# Shaping a nanobody against a Vibrio GIY-YIG protein

The target is a GIY-YIG nuclease family protein from Vibrio, possibly a single domain of it.

Target sequence: MRFSDILDIFEREFKPLLGKFCHYNLSVQEAIDTQDDYIWHPGVYVWFHPKDGVLRVGRSLSNSRKRSLEHVGHNTGGLIKEYAQDSETRIFLFNVKDISDYHWVASLEIYFENELNPVLKAGRQG

Starting nanobody: DVQLVESGGGLVQPGGSLRLSCAASESDFSEYGNAWYRQGPGEQRELVAVILSSGRLEYADSVKGRFTISRDNAKNMVYLLMSNLRPEDTAVYYCNRPDGGPWGQGTQVTVSS

Modelled complex:
């Protein structure tokens, strides 16, 4: 699975809404450092590793980049922290351009949870 | 392309055990994560157990303590040992890599009294 496969899945159901979203494909360092107009927006985040696939899907109704990075320190018991040190690890963001469109973020997160089968989905440790 | 072949399914009584097997032909099999999924009638496919490329194991809450995933790297085999089986474990079981790929036919597990 590659980022382009996730884009195909996104477009399959969200085609009428493509213009409302932007997406990012970032290393962990790029997720920390990137300065872009929409990087601070509501969105869906996806932690990905080429050898293990989709690790975690989540959302923030305020700041997807910030929420995705919180898993490094506090929220996941160390697995994401280990992957954050791996240079092949990717963070994908699917953010709305208009912050008032945050309701589409909720729908997308549910859709991705069901389609991408994240490693941490069913067991979410609790 | 990767070919993953599931076997070992069958009909068992509640409380019984089965061991599922997944055979792969690729020589780099052990470098990737490996996982078992299941799909009941009319349900979405769900992750059951995974062995990550790091060697870490993760399980769905519904199977923790009852199922064990393991891997034999010399034979390119992944196993799912299922114990204390319940009717809700009835499904077609698939192995795949967590990074995706074509789904095989799977192996049917039926738990019925």
């Amino acid at each position: 699975m590659r980022f382009s496969d996730i884009l195909d899945i996104f477009e399959r159901e969200f085609k009428p809404l493509l213009g409302k979203f932007c997406h990012y494909n970032l290393s962990v360092q790029e997720a920390i450092d990137t300065q872009d107009d929409y990087i601070w927006h509501p969105g869906v985040y996806v932690w990905f590793h080429p050898k293990d696939g989709v690790l975690r899907v989540g959302r923030s109704l305020s700041n997807s980049r910030k929420r995705s990075l919180e898993h490094v320190g506090h929220n996941t018991g160390g697995l994401i922290k280990e992957y954050a040190q791996d240079s092949e690890t990717r963070i994908f963001l699917f953010n709305v351009k208009d912050i008032s469109d945050y309701h589409w973020v909720a729908s997308l997160e549910i859709y991705f949870e069901n389609e991408l089968n994240p490693v941490l989905k069913a067991g979410r440790q609790g | 392309d990767v070919q993953l072949v599931e076997s070992g399914g069958g009909l068992v009584q509640p409380g019984g055990s089965l061991r599922l097997s997944c055979a792969a032909s690729e020589s780099d099999f052990s470098e990737y994560g490996n996982a078992w999924y299941r799909q009941g009638p009319g349900e979405q496919r769900e992750l059951v157990a995974v062995i990550l490329s790091s060697g870490r194991l993760e399980y769905a809450d519904s199977v923790k303590g009852r199922f064990t995933i393991s891997r034999d790297n010399a034979k390119n085999m992944v196993y799912l040992l299922m114990s204390n089986l319940r009717p809700e474990d009835t499904a077609v079981y698939y192995c795949n890599r967590p990074d995706g790929g074509p789904w095989g036919q799977g192996t049917q597990v039926t738990v019925s009294s």

The site spans the target's Met1, the loop and strand from Pro50 to Leu55, helical Leu79, Glu82 and Tyr83, loop residue Asp86, and the stretch from Leu116 to Leu120. Both chains are numbered sequentially, without an antibody numbering scheme.

All structures and outcomes here are computed, and none has been confirmed by experiment. Every swap is in the nanobody, and each mutant is built from and compared with the best design so far, the incumbent.

## Tyrosine 32 to arginine, aspartate 99 to glutamate

What follows from changing CDR1 and CDR3 together? The mutant is expected to be a weaker binder. In the starting design, Tyr32 rests against target Lys51, and Asp99 shares a backbone hydrogen bond with target Met1. The mutant cannot be placed reliably. Arginine might repel the lysine, but either swap could be responsible.

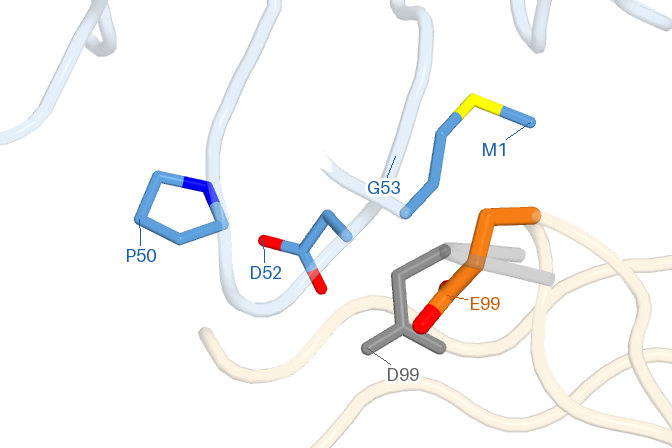
Aspartate 99 to glutamate near target Met1 and Asp52, with the old side chain gray, the new one orange and target residues blue. Here and below, any dashes link polar atoms that lie close in one sampled model; the text follows the consensus of the predictions, so the two can differ.

## Tyrosine 32 to proline

How does proline fare in CDR1? A much weaker binder is expected, with no dependable binding geometry. Proline removes the aromatic ring that meets target Lys51 and may distort the backbone beside binder Gly33, which hydrogen-bonds to the target.

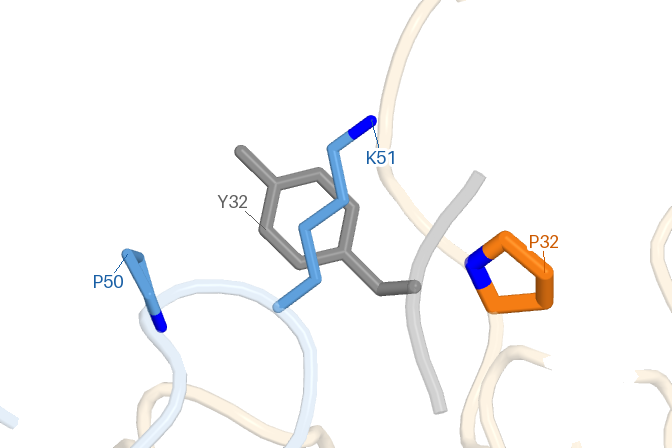
Tyrosine 32 to proline, laid onto the earlier pose, with target Pro50 and Lys51.

## Glutamate 31 to serine, serine 54 to arginine

What does this shift toward positive charge do? The mutant is expected to be a stronger binder and becomes the incumbent. Position 31 in CDR1 only grazes target Lys51 either way. In CDR2, Ser54 has no lasting contact, whereas Arg54 reaches target Tyr83 and forms salt bridges with Glu82 and Asp86. Binder Leu52 also gains target Tyr83, while Asp99 loses its backbone-to-backbone bond. Charge pairing is a plausible explanation, though neither swap is tested alone.

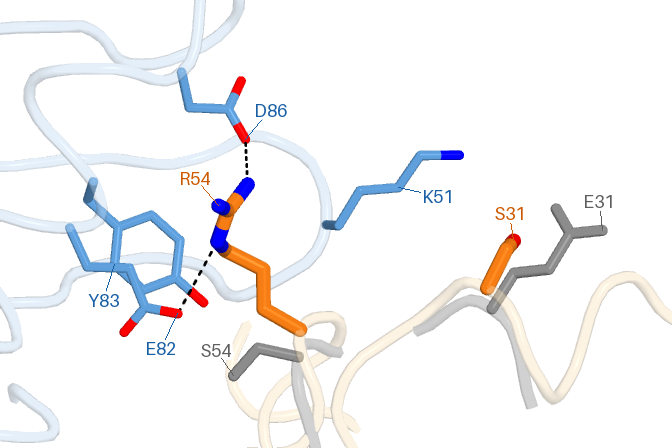
Serine 54 to arginine and glutamate 31 to serine, with target Lys51, Glu82, Tyr83 and Asp86.

## Leucine 52 to glutamate, serine 53 to tyrosine

How do these adjacent CDR2 swaps play out? They are expected to make a far weaker binder, and its placement is uncertain. Binder Leu52 normally nestles among target Asp52, Leu79, Tyr83 and Val119, while Ser53 hydrogen-bonds to that aspartate. Glutamate would bring negative charge to an acidic, partly greasy spot, and tyrosine adds bulk beside it.

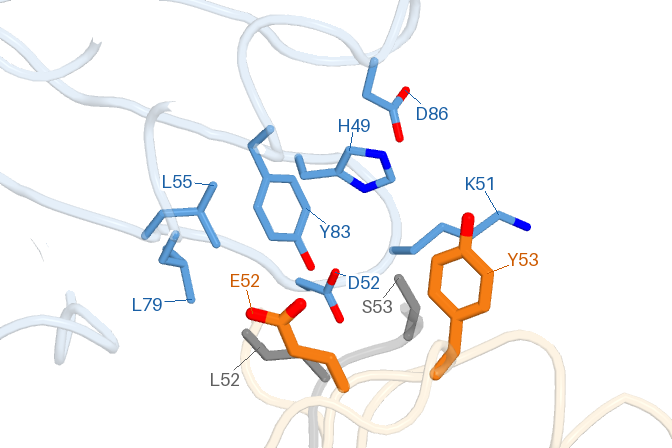
Leucine 52 to glutamate and serine 53 to tyrosine, laid onto the earlier pose, with target Asp52, Leu79 and Tyr83.

## Arginine 54 to tyrosine, aspartate 99 to glycine

What happens when CDR2 and CDR3 each lose a charge? The mutant is expected to bind about equally well, so the incumbent stays. Tyr54 gives up the salt bridges but still meets target Tyr83 and hydrogen-bonds to Asp86. Gly99 bonds to target Met1 through its backbone. A long polar residue may suffice at 54, unless the swaps offset each other.

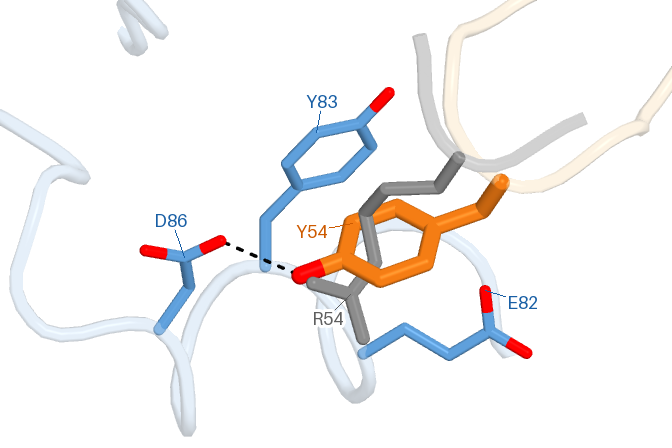
Arginine 54 to tyrosine, with target Glu82, Tyr83 and Asp86.

## Glycine 33 to lysine, arginine 56 to leucine

What comes of this CDR1 and CDR2 pairing? The result is expected to be a much weaker binder, without a credible pose. The incumbent's Gly33 uses its backbone to bond with target Lys51 and Asp52, while Arg56 contacts target Leu79 and the Gly77 backbone. A lysine side chain could obstruct the glycine's close approach.

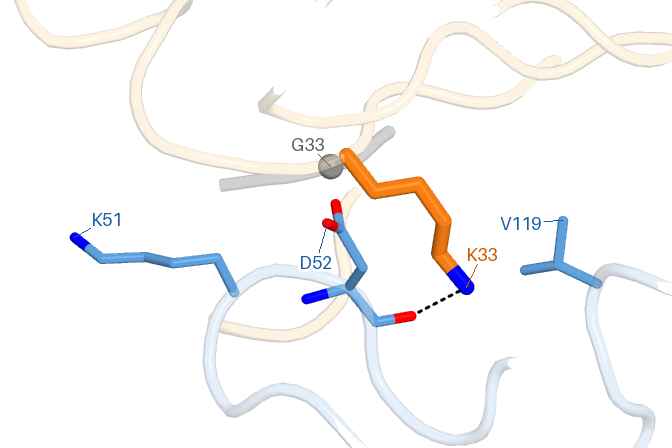
Glycine 33 to lysine, with target Lys51, Asp52 and Val119.

## Serine 31 to isoleucine, arginine 56 to leucine

How do two hydrophobic replacements perform? This mutant is expected to be a weaker binder. Ile31, like serine, just brushes target Lys51. Leu56 lies against target Leu79 and Glu82 but cannot keep arginine's hydrogen bond to Gly77. Position 56 may prefer a polar group, although both leucine mutants carry a second swap.

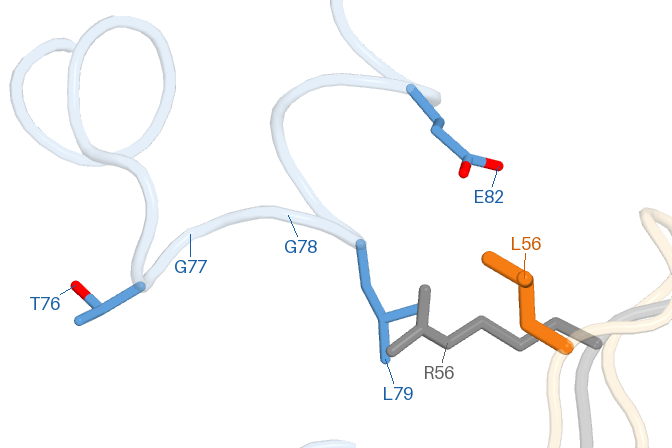
Arginine 56 to leucine, with target Gly77, Leu79 and Glu82.

## Arginine 54 to alanine, aspartate 99 to phenylalanine

What if one side chain shrinks while another grows? Binding is expected to be weaker. Ala54 loses all of arginine's contacts with target Glu82, Tyr83 and Asp86. Phe99 touches target Met1, Asp52 and Gly53 but lacks aspartate's hydrogen bond to Met1. The added packing apparently does not cover these losses.

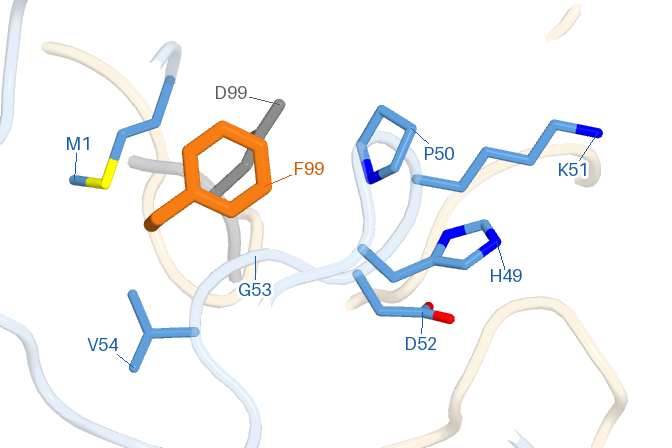
Aspartate 99 to phenylalanine, with target Met1, Asp52 and Gly53.

## Arginine 56 to histidine, aspartate 99 to asparagine

What do two largely neutral, polar replacements bring? A stronger binder is expected, and both swaps carry forward. His56 keeps target Leu79 and trades the Gly77 hydrogen bond for one to Glu82. Asn99 sits against target Met1 and Val54, bonding to the backbones of Val54 and Leu116. Unlike aspartate, its amide can donate hydrogen bonds, which may suit this spot. Binder Val50 and Pro98 also gain target Val119. The credit cannot be divided between the swaps.

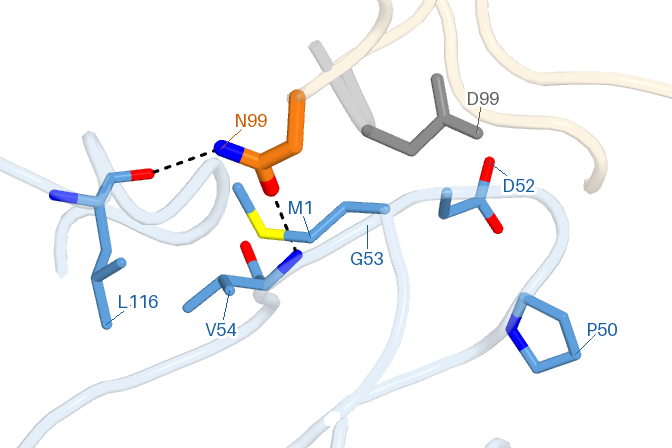
Aspartate 99 to asparagine, with target Met1, Val54 and Leu116.

## Asparagine 34 to arginine

What does a longer, charged residue do here in CDR1? The mutant is expected to be a stronger binder and takes over as incumbent. Neither residue holds a steady contact with the target. Elsewhere, binder Glu58 gains target Val119, while Leu47 and Pro98 lose it. These contacts do not explain the improvement.

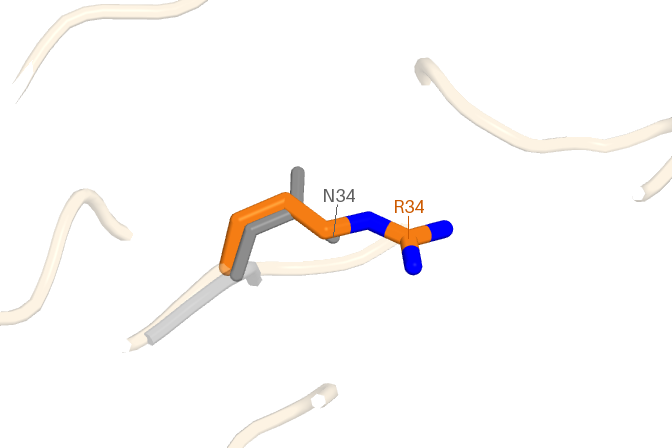
Asparagine 34 to arginine, with no target residue close enough to be drawn.

## Tyrosine 32 to tryptophan, leucine 52 to tyrosine

How does the interface respond to larger aromatic groups? The expectation is a weaker binder. Trp32 still leans on target Lys51. Tyr52 keeps target Asp52 and Leu79 and adds Leu55, but loses Tyr83 and Val119. Leucine's shape may fit better, though tryptophan could share the blame.

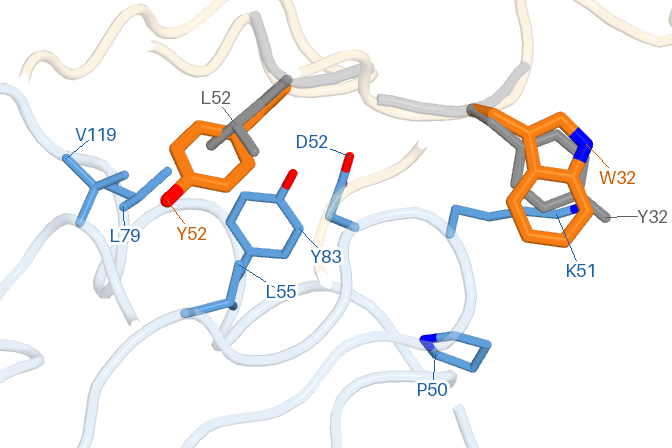
Leucine 52 to tyrosine and tyrosine 32 to tryptophan, with target Lys51, Asp52, Leu55, Leu79, Tyr83 and Val119.

## Glycine 33 to tyrosine

What happens when only this CDR1 position changes? The mutant is expected to be a far weaker binder and finds no reliable pose. This isolates the importance of Gly33. Its backbone bonds to target Lys51 and Asp52 probably need either the clearance or the flexibility that glycine offers.

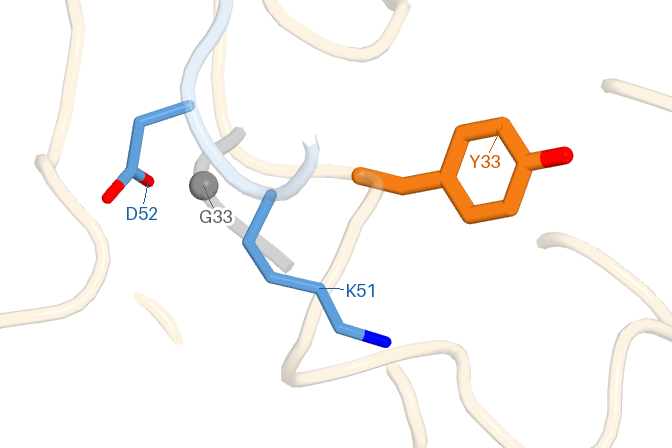
Glycine 33 to tyrosine, laid onto the earlier pose, with target Lys51 and Asp52.

## Serine 53 to tyrosine

How does this CDR2 swap fare alone? It is expected to give a weaker binder. Tyr53 touches target His49, Lys51, Asp52 and Tyr83 and hydrogen-bonds to Asp86. The backbone bond to Asp52 survives, but serine's side-chain bond goes, and binder Arg54 stops packing against target Asp86. Wider contact seems a poor trade for serine's close fit.

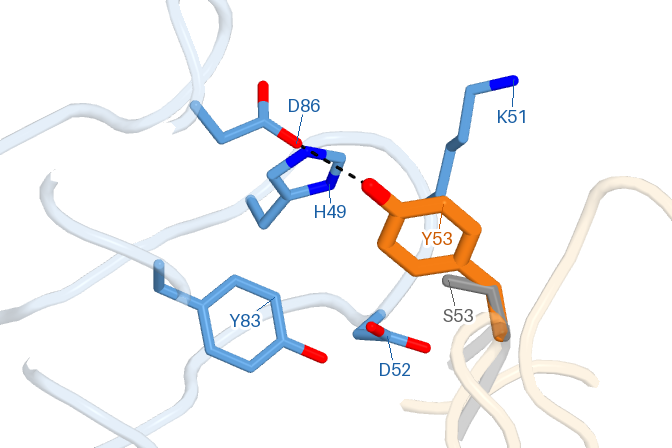
Serine 53 to tyrosine, with target His49, Lys51, Asp52, Tyr83 and Asp86.

## Leucine 52 to valine, arginine 54 to leucine

What do shorter aliphatic side chains do in CDR2? Together they are expected to make a weaker binder. Val52 retains only target Asp52, losing Leu79, Tyr83 and Val119. Leu54 keeps target Tyr83 but cannot form the salt bridge with Asp86. Either loss could account for the decline.

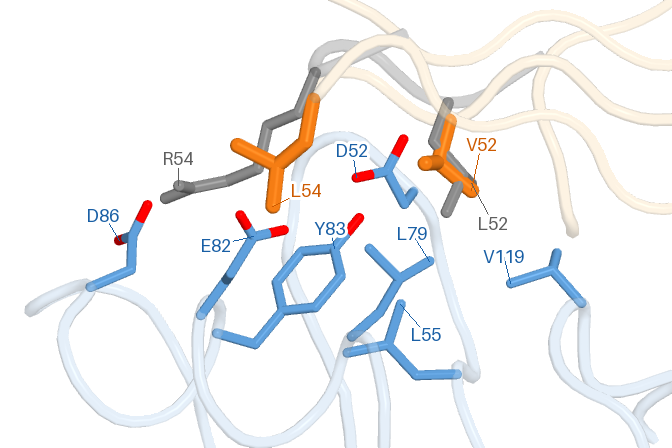
Leucine 52 to valine and arginine 54 to leucine, with target Asp52, Leu79, Tyr83, Asp86 and Val119.

## Serine 53 to arginine

What does another positive charge in CDR2 do? This mutant is expected to be a weaker binder. Arg53 replaces serine's side-chain hydrogen bond with salt bridges to target Asp52 and Asp86, and also bonds to His49. However, binder Arg54 loses its packing against target Tyr83 and Asp86. As with tyrosine, a large residue at 53 appears to crowd its neighbor.

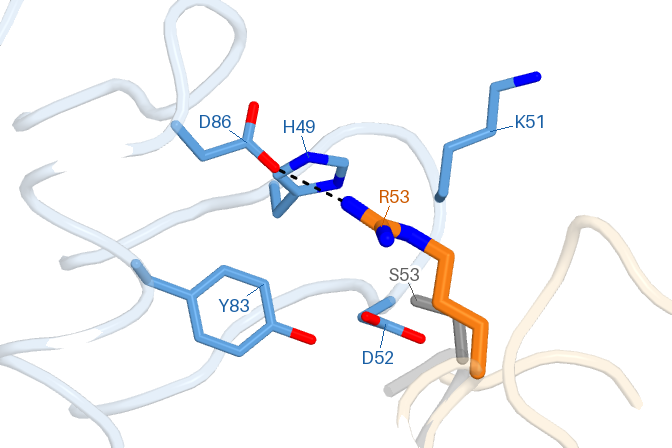
Serine 53 to arginine, with target His49, Asp52, Tyr83 and Asp86.

## Proline 98 to alanine

What follows from removing this ring in CDR3? Expected binding is essentially unchanged, and the incumbent remains. Alanine touches target Asp52 just as proline does. Binder Asn99 exchanges its bond to target Val54 for bonds to Met1 and Pro50, suggesting that this loop can settle in more than one way.

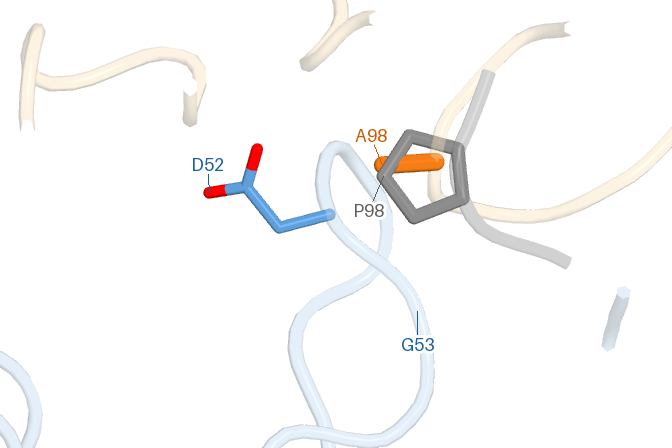
Proline 98 to alanine, with target Asp52 and Gly53.

## Leucine 52 to glycine

What happens without this CDR2 side chain? A much weaker binder is expected, and no trustworthy pose emerges. Glycine has nothing to fill the space among target Asp52, Leu79, Tyr83 and Val119. This single swap supports the view that leucine anchors the loop.

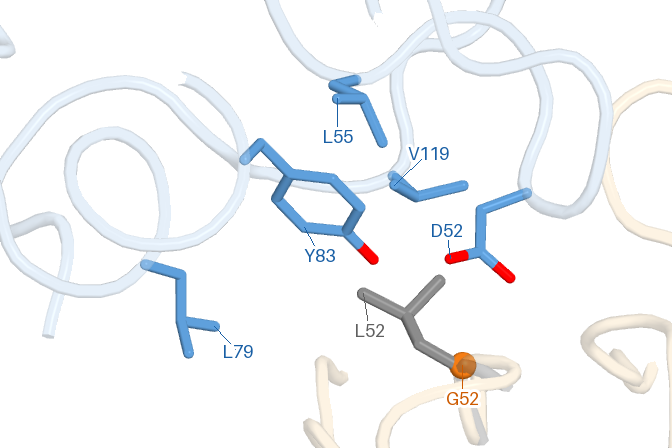
Leucine 52 to glycine, with target Asp52, Leu79, Tyr83 and Val119.

## Glycine 33 to aspartate, serine 53 to proline

How does this combination across CDR1 and CDR2 fare? The mutant is expected to be a far weaker binder, with its position unresolved. Both original residues hydrogen-bond to target Asp52. Aspartate would put a like charge beside it, and proline has neither serine's hydroxyl nor a backbone NH to donate.

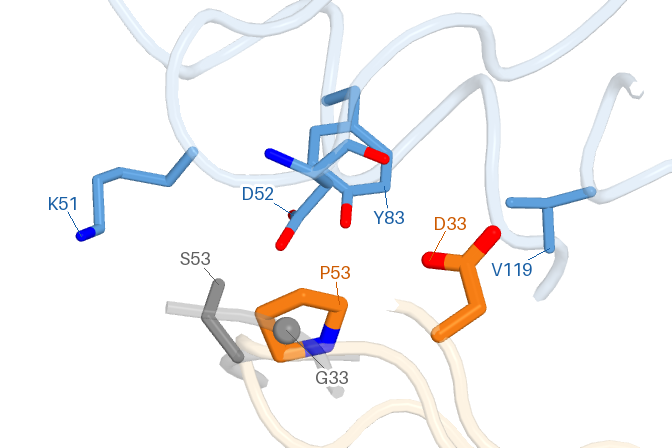
Serine 53 to proline and glycine 33 to aspartate, with target Lys51 and Asp52.

## What this target wants

The best design carries Ser31, Arg34, Arg54, His56 and Asn99. It is expected to be a much stronger binder than the starting nanobody, although its modelled interface is only moderately certain.

Final sequence: DVQLVESGGGLVQPGGSLRLSCAASESDFSSYGRAWYRQGPGEQRELVAVILSRGHLEYADSVKGRFTISRDNAKNMVYLLMSNLRPEDTAVYYCNRPNGGPWGQGTQVTVSS

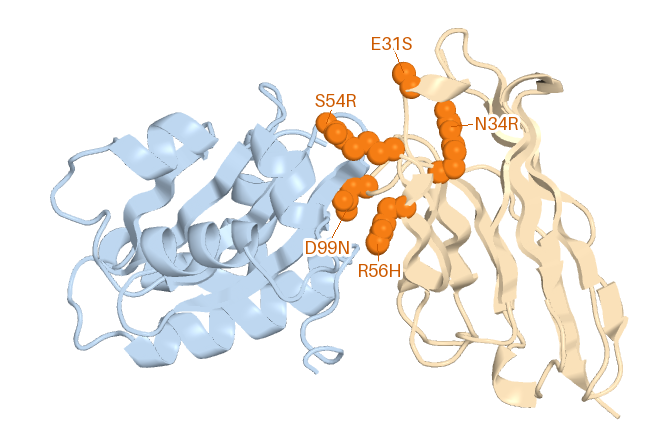
The final complex, with the target pale blue, the binder pale orange and side chains that differ from the start shown as orange spheres.

The predictions favor a close fit around target Lys51 and Asp52. On the binder, that means Tyr32 against the lysine, glycine at 33 for backbone bonding, and a small hydrogen-bond donor, serine, at 53. Binder Leu52 supplies the hydrophobic anchor among target Leu79, Tyr83 and Val119.

Around this core they favor polar side chains, with evidence that comes from paired swaps. Position 54 suits a long residue that reaches target Tyr83 and Asp86, such as arginine or possibly tyrosine. His56 covers target Leu79, and Asn99 bonds to the backbones of target Val54 and Leu116. Arg34 is favored for reasons the contacts leave open, and position 98 accepts proline or alanine.

The predictions argue against proline at 32, replacing Gly33, changing the size of Leu52, bulk at 53, and purely hydrophobic residues at 54 or 56. Extra contacts, even salt bridges, are not expected to help if they disturb the existing fit.